Fitting a nanobody to a Taibaiella lipoprotein

The site on this Taibaiella lipoprotein poses a problem of mixed chemistry. Its helices present aromatic and aliphatic side chains among long basic ones, while the neighbouring loops are rich in aspartate and serine. A binder has to cover the greasy surface without stranding the polar groups beside it. All structures and binding effects here are computed; none has been measured.

The target sequence: MLNVKGSFIVFVAALSLASCQPTKDDYRKDFVKGCVNRYAKDSSVASVPGRKLVEEYCNCVGDNLNAQMDASQWRTFNKSDDTSMSKYQSYIRPCREDFERKKVLLPRE

The starting nanobody: QVQLQESGGGLVQAGGSLRVSCAASGRNASRYNMAWFRQAPGKEREFLAAMDRLLFTKYGDSVRGRFTISRDYAKNSVDLQLDGLRPEDTAVYYCAAASPGASLSDISEYDYWGQGTQVTVSS

Computed backbone of the complex, before any changes:
Amino acid sequence: MLNVKGSFIVFVAALSLASCQPTKDDYRKDFVKGCVNRYAKDSSVASVPGRKLVEEYCNCVGDNLNAQMDASQWRTFNKSDDTSMSKYQSYIRPCREDFERKKVLLPRE
Amino acid sequence: QVQLQESGGGLVQAGGSLRVSCAASGRNASRYNMAWFRQAPGKEREFLAAMDRLLFTKYGDSVRGRFTISRDYAKNSVDLQLDGLRPEDTAVYYCAAASPGASLSDISEYDYWGQGTQVTVSS
């Protein structure tokens, strides 16, 4: 099998790569983690209720995108290409609007 | 590189509303943090609002609840809706862009600026 050289190795690597490749759900989890890490540091949401709102926002966006994208589309989205946001912004915007509405109700302290 | 052009300024009575718009162009314009600042005569440039690529937003304290930032990637535009306008809101309004990951409200992070649009609020 290895003596059939590159062909067998390519097939085994392709199968291993497919079984080890991130799924769309793996991309969603990484997106949410990065989203929370980025935004929970903002002083306007640096409270326990503020952190919960950021988590809700990040999960809302992650879930809405994951419903629309497969793993390959996640990879394109993560490269910040010019067309992804034009295509997917309508799935993000409701999450932002909900977040902003609730954020106004947070304690200032 | 991104290039920014503001529009929509003008004269409005106190209590009125106005919408200023920023057209962004250039390769990968969609990835930048986008913000609005203003500068009244004799004053320093003041942060108003910003939105990153994922539509996460931040507002300056002086305009919270009155101004609303929005972003449309199909139009490559970033708008600021100005409601409840007061004479002290009279200023030149500037659109600005910063690299991804930068702080949204830190003026020093903004490398690209428009020419500004005048908003004048009469009493």

Numbering runs sequentially along each chain, with no antibody scheme. At the outset, the binder's CDR2 sets L54, L55 and F56 against the target's helices, its D52 pairs with target R38, and its CDR1 reaches the loop around target D82. Each round mutates the running best, initially this starting nanobody.

The first round makes R53D in CDR2 and L104F in CDR3, and the binder is predicted to bind better than the start. The arginine hydrogen-bonded to target F77 and S80; the aspartate instead forms a salt bridge with target R38. F104 rests against target Y39, where leucine had no stable contact. Either gain could be responsible, and both mutations enter the running best.

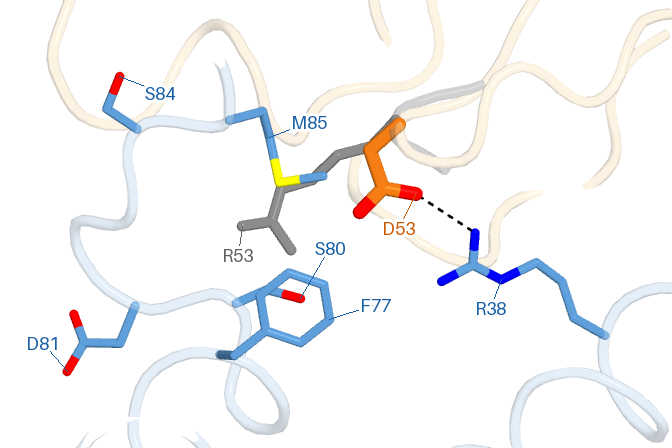
R53D near target R38, F77 and S80, with the old side chain gray, the new one orange and target residues blue. These views use one predicted model apiece and draw its polar contacts as dashes; a bond that most other predictions lack is treated as absent in the text.

By the model's reckoning, the L54F, F56V variant is a far weaker binder than the running best. F54 keeps leucine's contact with target F31 and adds R38 and F77, while V56 stays by target Y39 and F99 but loses D42. Valine may be too small to replace a ring, or F54 may crowd its pocket.

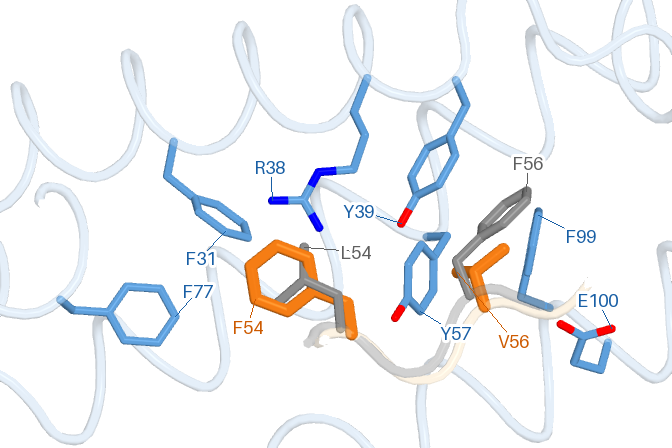
L54F and F56V among target F31, R38, Y39 and F99.

On this prediction, R31M, D52I and F56W together weaken binding greatly. No reliable docking emerges, so we have only the old contacts to go on. Methionine cannot reproduce binder R31's hydrogen bonds to target F77 and S80, and isoleucine cannot pair with target R38 as D52 does.

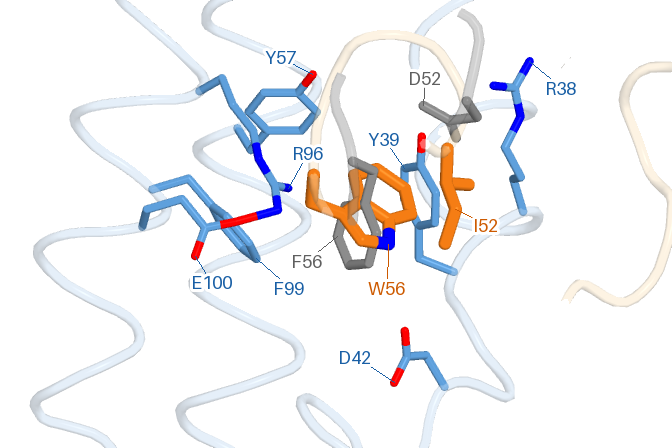
F56W and D52I laid onto the earlier pose, near target R38, Y39 and F99.

Next come R31L and L55G, and the predicted call is much reduced binding. The nanobody docks differently, with L31 against target F99 and E100, far from arginine's old partners. G55 only grazes target R38, whereas leucine lay along target I92, R93 and R96. Losing both attachments plausibly lets the binder move.

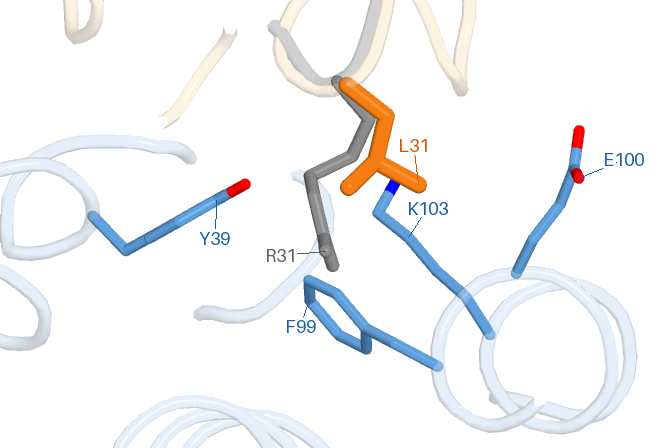
R31L near target F99 and E100, with the old binder laid onto the new pose.

The R27F, D53R, F56Q variant, set against the running best, is a far weaker binder in the prediction. The model cannot place it with confidence. The mutations remove binder R27's salt bridges to target D81 and D82, reverse the charge facing target R38, and put an amide where a ring met target Y39 and F99.

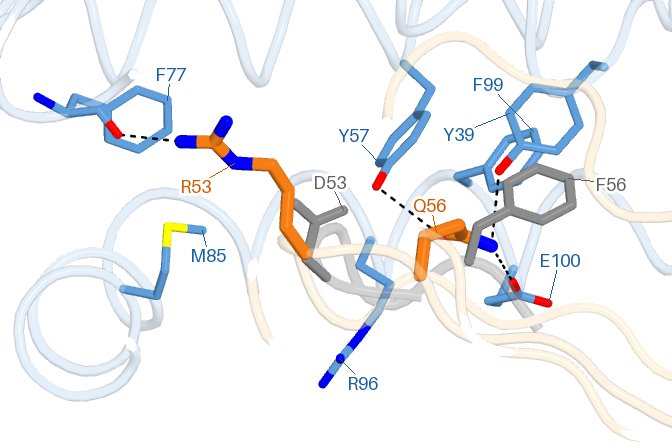
F56Q and D53R with target Y39, Y57, F77 and F99.

Following D52E and L54S, predicted binding drops steeply. Again there is no dependable pose. Glutamate keeps the charge, but its extra methylene may spoil the geometry with target R38 and Y39, and serine offers little to target F31, which leucine covered.

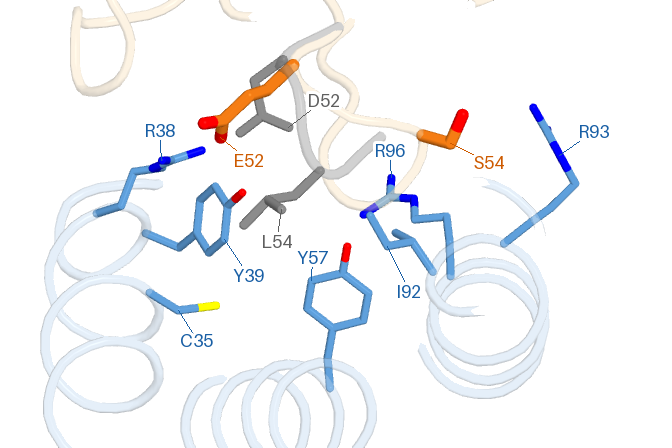
L54S and D52E laid onto the earlier pose, near target R38, Y39 and Y57.

Carrying R27K and R31K in CDR1, the binder is expected to bind far worse than the running best. K27 scarcely reaches target D82, and the salt bridges are gone. K31 still hydrogen-bonds to the target's F77 backbone but no longer to S80. Since both charges are preserved, arginine's reach and broad guanidinium group seem to matter at one or both positions.

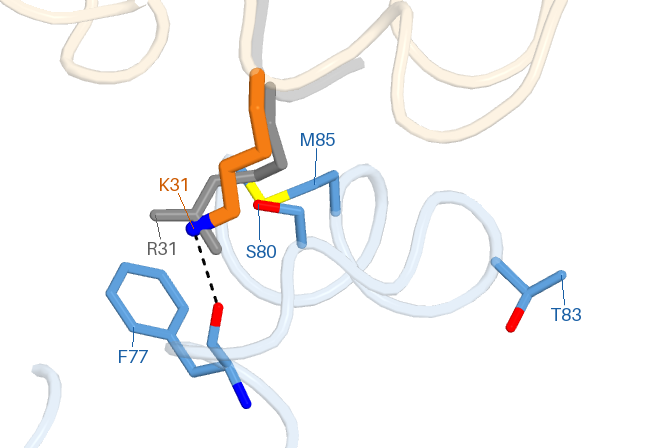
R31K beside target F77, S80, T83 and M85.

The model rates D53Q with L55W as much weaker than the running best. Q53 trades the salt bridge to target R38 for packing on target M85. W55 retains leucine's contacts and adds target Q89, but binder R71 and Y73 lose their backbone hydrogen bonds to that helix. The indole may be too bulky, though the contacts do not settle the cause.

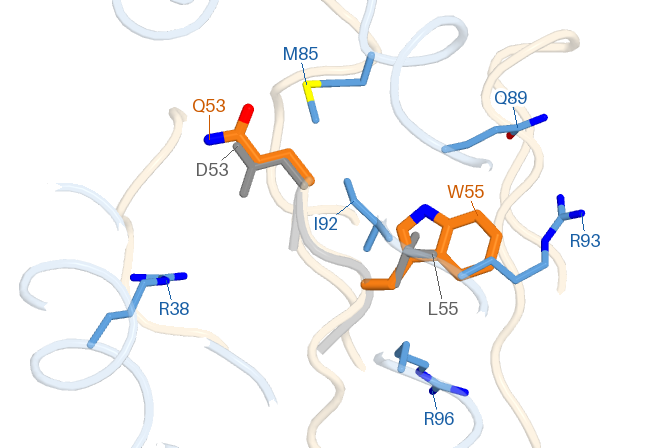
L55W and D53Q with target R38, M85, Q89 and R96.

L54F returns, now with P100S in CDR3, and the pair is predicted to weaken binding sharply. F54 extends beyond target F31 to R38, V61, F77, M85 and I92, while position 100 is marginal to the interface with either residue. Touching more residues need not mean fitting better: the ring may be crowded, or losing proline may loosen CDR3.

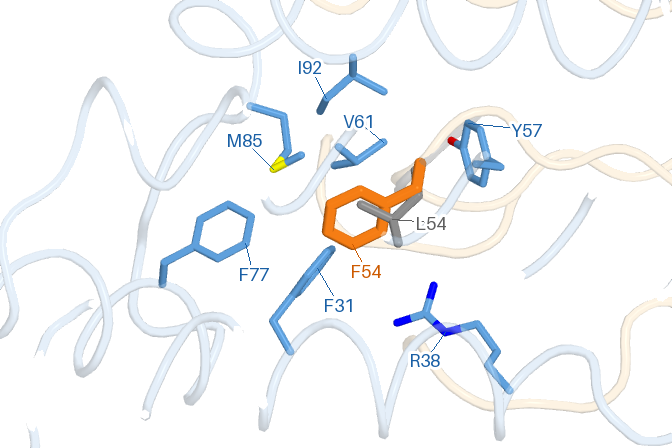
L54F among target F31, V61, F77, M85 and I92.

For D52E with L55R, the computed verdict is a large loss of binding. No convincing complex forms. Besides lengthening the acid that meets target R38, this puts a positive charge where leucine lay against target R93 and R96, so repulsion is a reasonable suspicion.

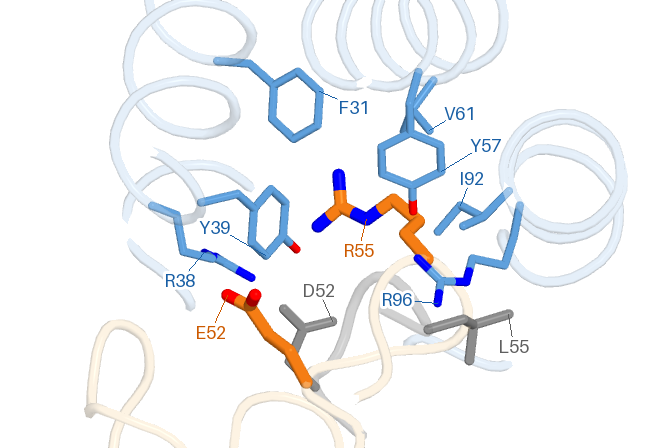
L55R and D52E laid onto the earlier pose, near target R38, I92 and R96.

The D52Y, D53I, F56M variant is modelled as binding far more weakly than the running best. Both salt bridges to target R38 disappear: Y52 finds no lasting partner and I53 only brushes the target. M56 lies against target R38 and Y39 but loses F99, and the pose shifts. Hydrophobic groups look like poor substitutes for the acids here.

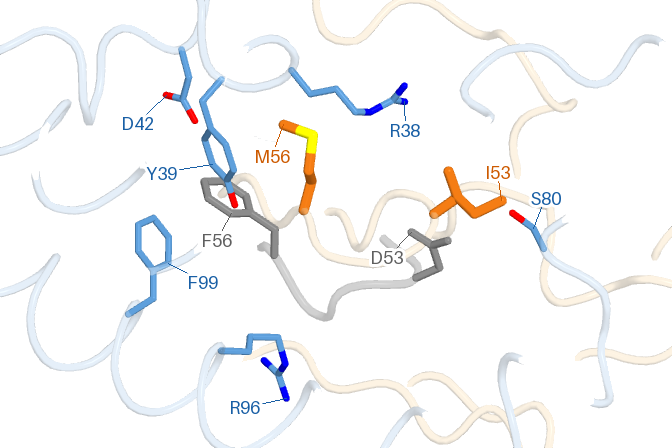
F56M and D53I near target R38, Y39, S80 and F99.

After N28V, R31N and F56P, predicted binding is greatly reduced. The docking is too uncertain to read. Valine cannot make binder N28's side-chain hydrogen bonds to the backbone of the target's S80 to T83 loop, asparagine lacks arginine's reach, and proline removes the aromatic ring while constraining CDR2.

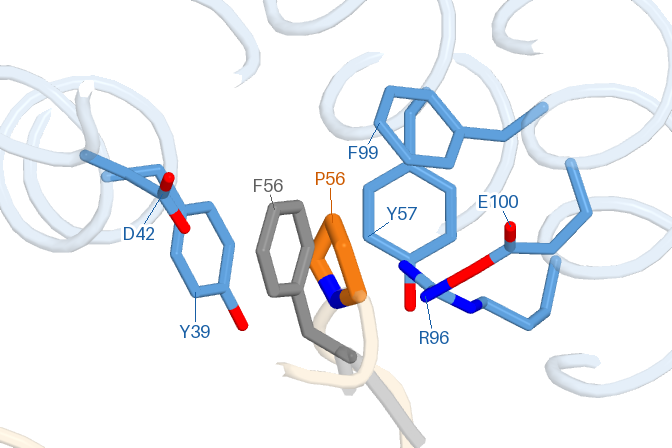
F56P laid onto the earlier pose, near target Y39, D42 and F99.

Carrying L55A and F56Y, the binder is predicted to bind better than the running best. Y56 preserves the ring's packing against target Y39 and F99 and adds a hydrogen bond to target D42, which now also pairs with binder K58. A55 gives up leucine's packing but keeps the backbone hydrogen bond to target R96. The hydroxyl is an attractive explanation, though it is not tested alone. Both mutations join the running best.

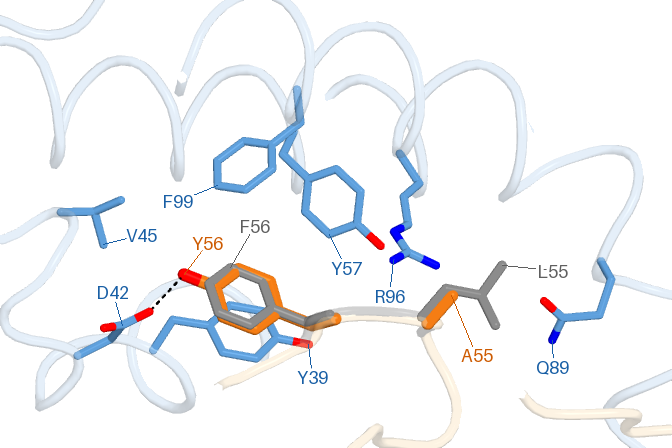
F56Y and L55A with target Y39, D42, R96 and F99.

By the model's reckoning, N28K, L54S and A55W make a far weaker binder. It yields no trustworthy pose. Lysine may not reproduce asparagine's hydrogen bonds to the target loop, serine removes the hydrophobic contact with target F31, and tryptophan adds bulk beside target R96.

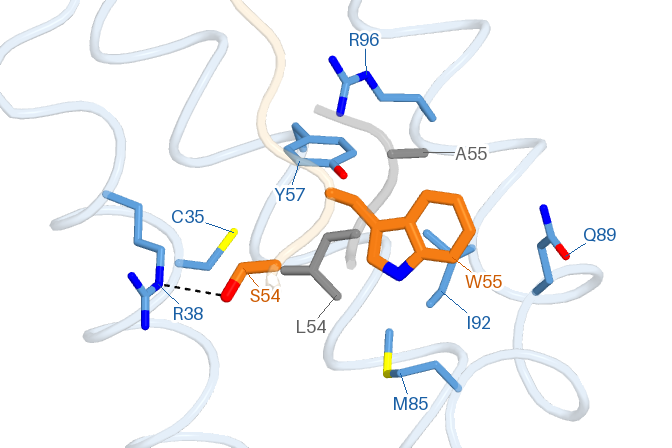
A55W and L54S with target Y57, Q89, I92 and R96.

On this prediction, N33I in CDR1 with D53Q and L54I makes binding stronger. I54 holds target F31 and adds Y39 and I92. I33 just reaches target R38, where asparagine had no consistent contact. Q53 stays against target M85 and gives up its salt bridge, while target R38 gains hydrogen bonds to the backbone of binder G101 and A102. That may compensate, and it suggests the earlier D53Q result depended on its context. The whole set passes into the running best.

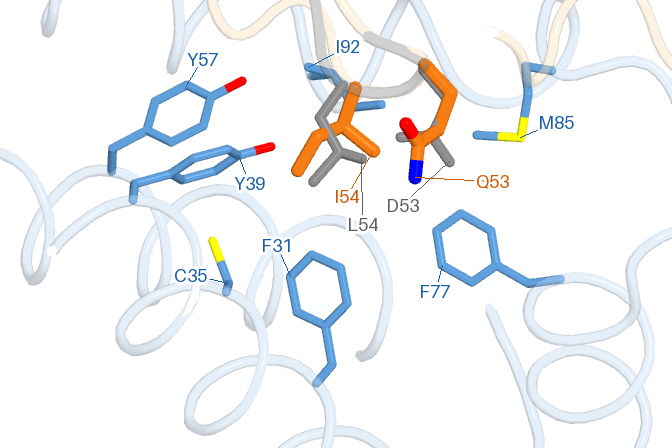
L54I and D53Q among target F31, Y39, M85 and I92.

With D52N and A102L, the predicted call is a severe loss of binding. The model finds no secure placement. Asparagine keeps aspartate's shape but lacks the charge that pairs with target R38, and leucine may disturb the CDR3 backbone's approach to that same arginine.

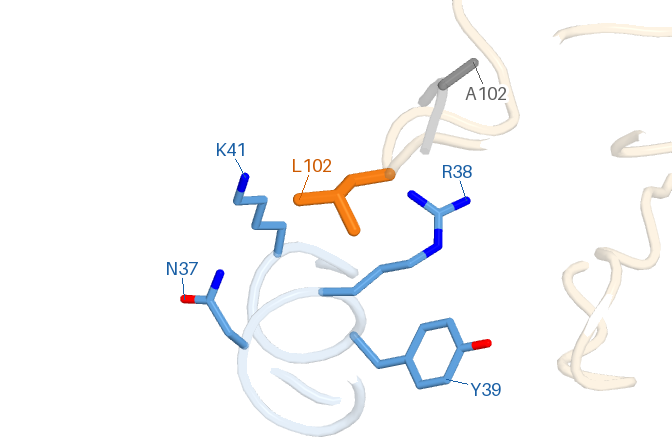
A102L laid onto the earlier pose, near target N37, R38 and Y39.

The I33V, Y56S variant, set against the running best, is expected to be a much weaker binder. V33 packs against target R38, but S56 keeps none of tyrosine's packing with target Y39, D42, Y57 and F99, making just a hydrogen bond to Y57. The pose shifts. The missing ring is the likelier cause, since a hydroxyl cannot cover that surface.

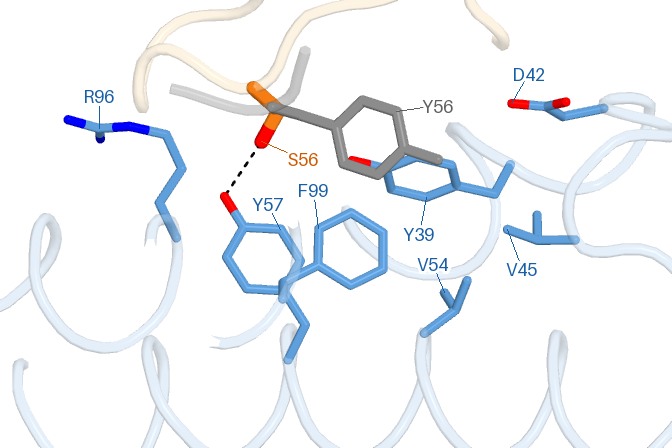
Y56S among target Y39, D42, Y57 and F99.

The overall best comes from round fifteen and differs from the start by N33I, R53Q, L54I, L55A, F56Y and L104F. It is predicted to bind far better than the starting nanobody, and its interface is modelled with confidence.

Its sequence: QVQLQESGGGLVQAGGSLRVSCAASGRNASRYIMAWFRQAPGKEREFLAAMDQIAYTKYGDSVRGRFTISRDYAKNSVDLQLDGLRPEDTAVYYCAAASPGASFSDISEYDYWGQGTQVTVSS

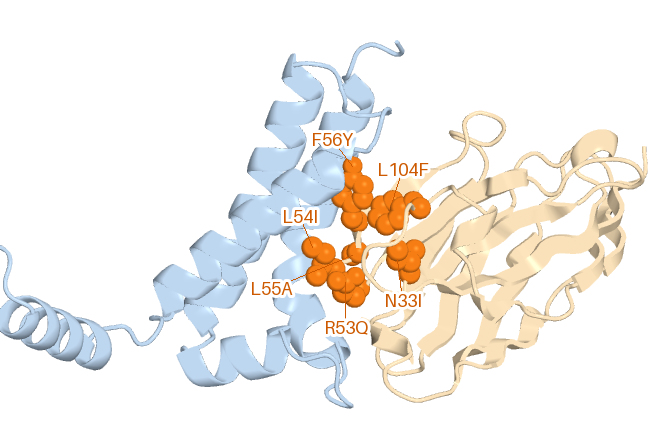
The final complex, with the target pale blue, the binder pale orange and side chains that differ from the start as orange spheres.

Every round changes several residues, so what this target wants has to be inferred from combinations. The predictions favor a CDR2 with aspartate at 52 for target R38 and Y39, a branched aliphatic at 54 against target F31, and a single aromatic ring at 56 between target Y39 and F99, with tyrosine also able to hydrogen-bond to D42. Alanine suffices at 55, where the backbone bonds to target R96, and 53 need not be charged if target R38 has other partners.

Around that core, they favor keeping binder R27 for target D82, N28 and R31 for the target's backbone in and near the acidic loop, and K58 for target D42. In CDR3, the backbone at 101 and 102 meets target R38, and F104 covers R38 and Y39. They argue against replacing binder D52 or R31, even conservatively, and against phenylalanine or serine at 54, glycine, arginine or tryptophan at 55, and tryptophan or non-aromatic residues at 56.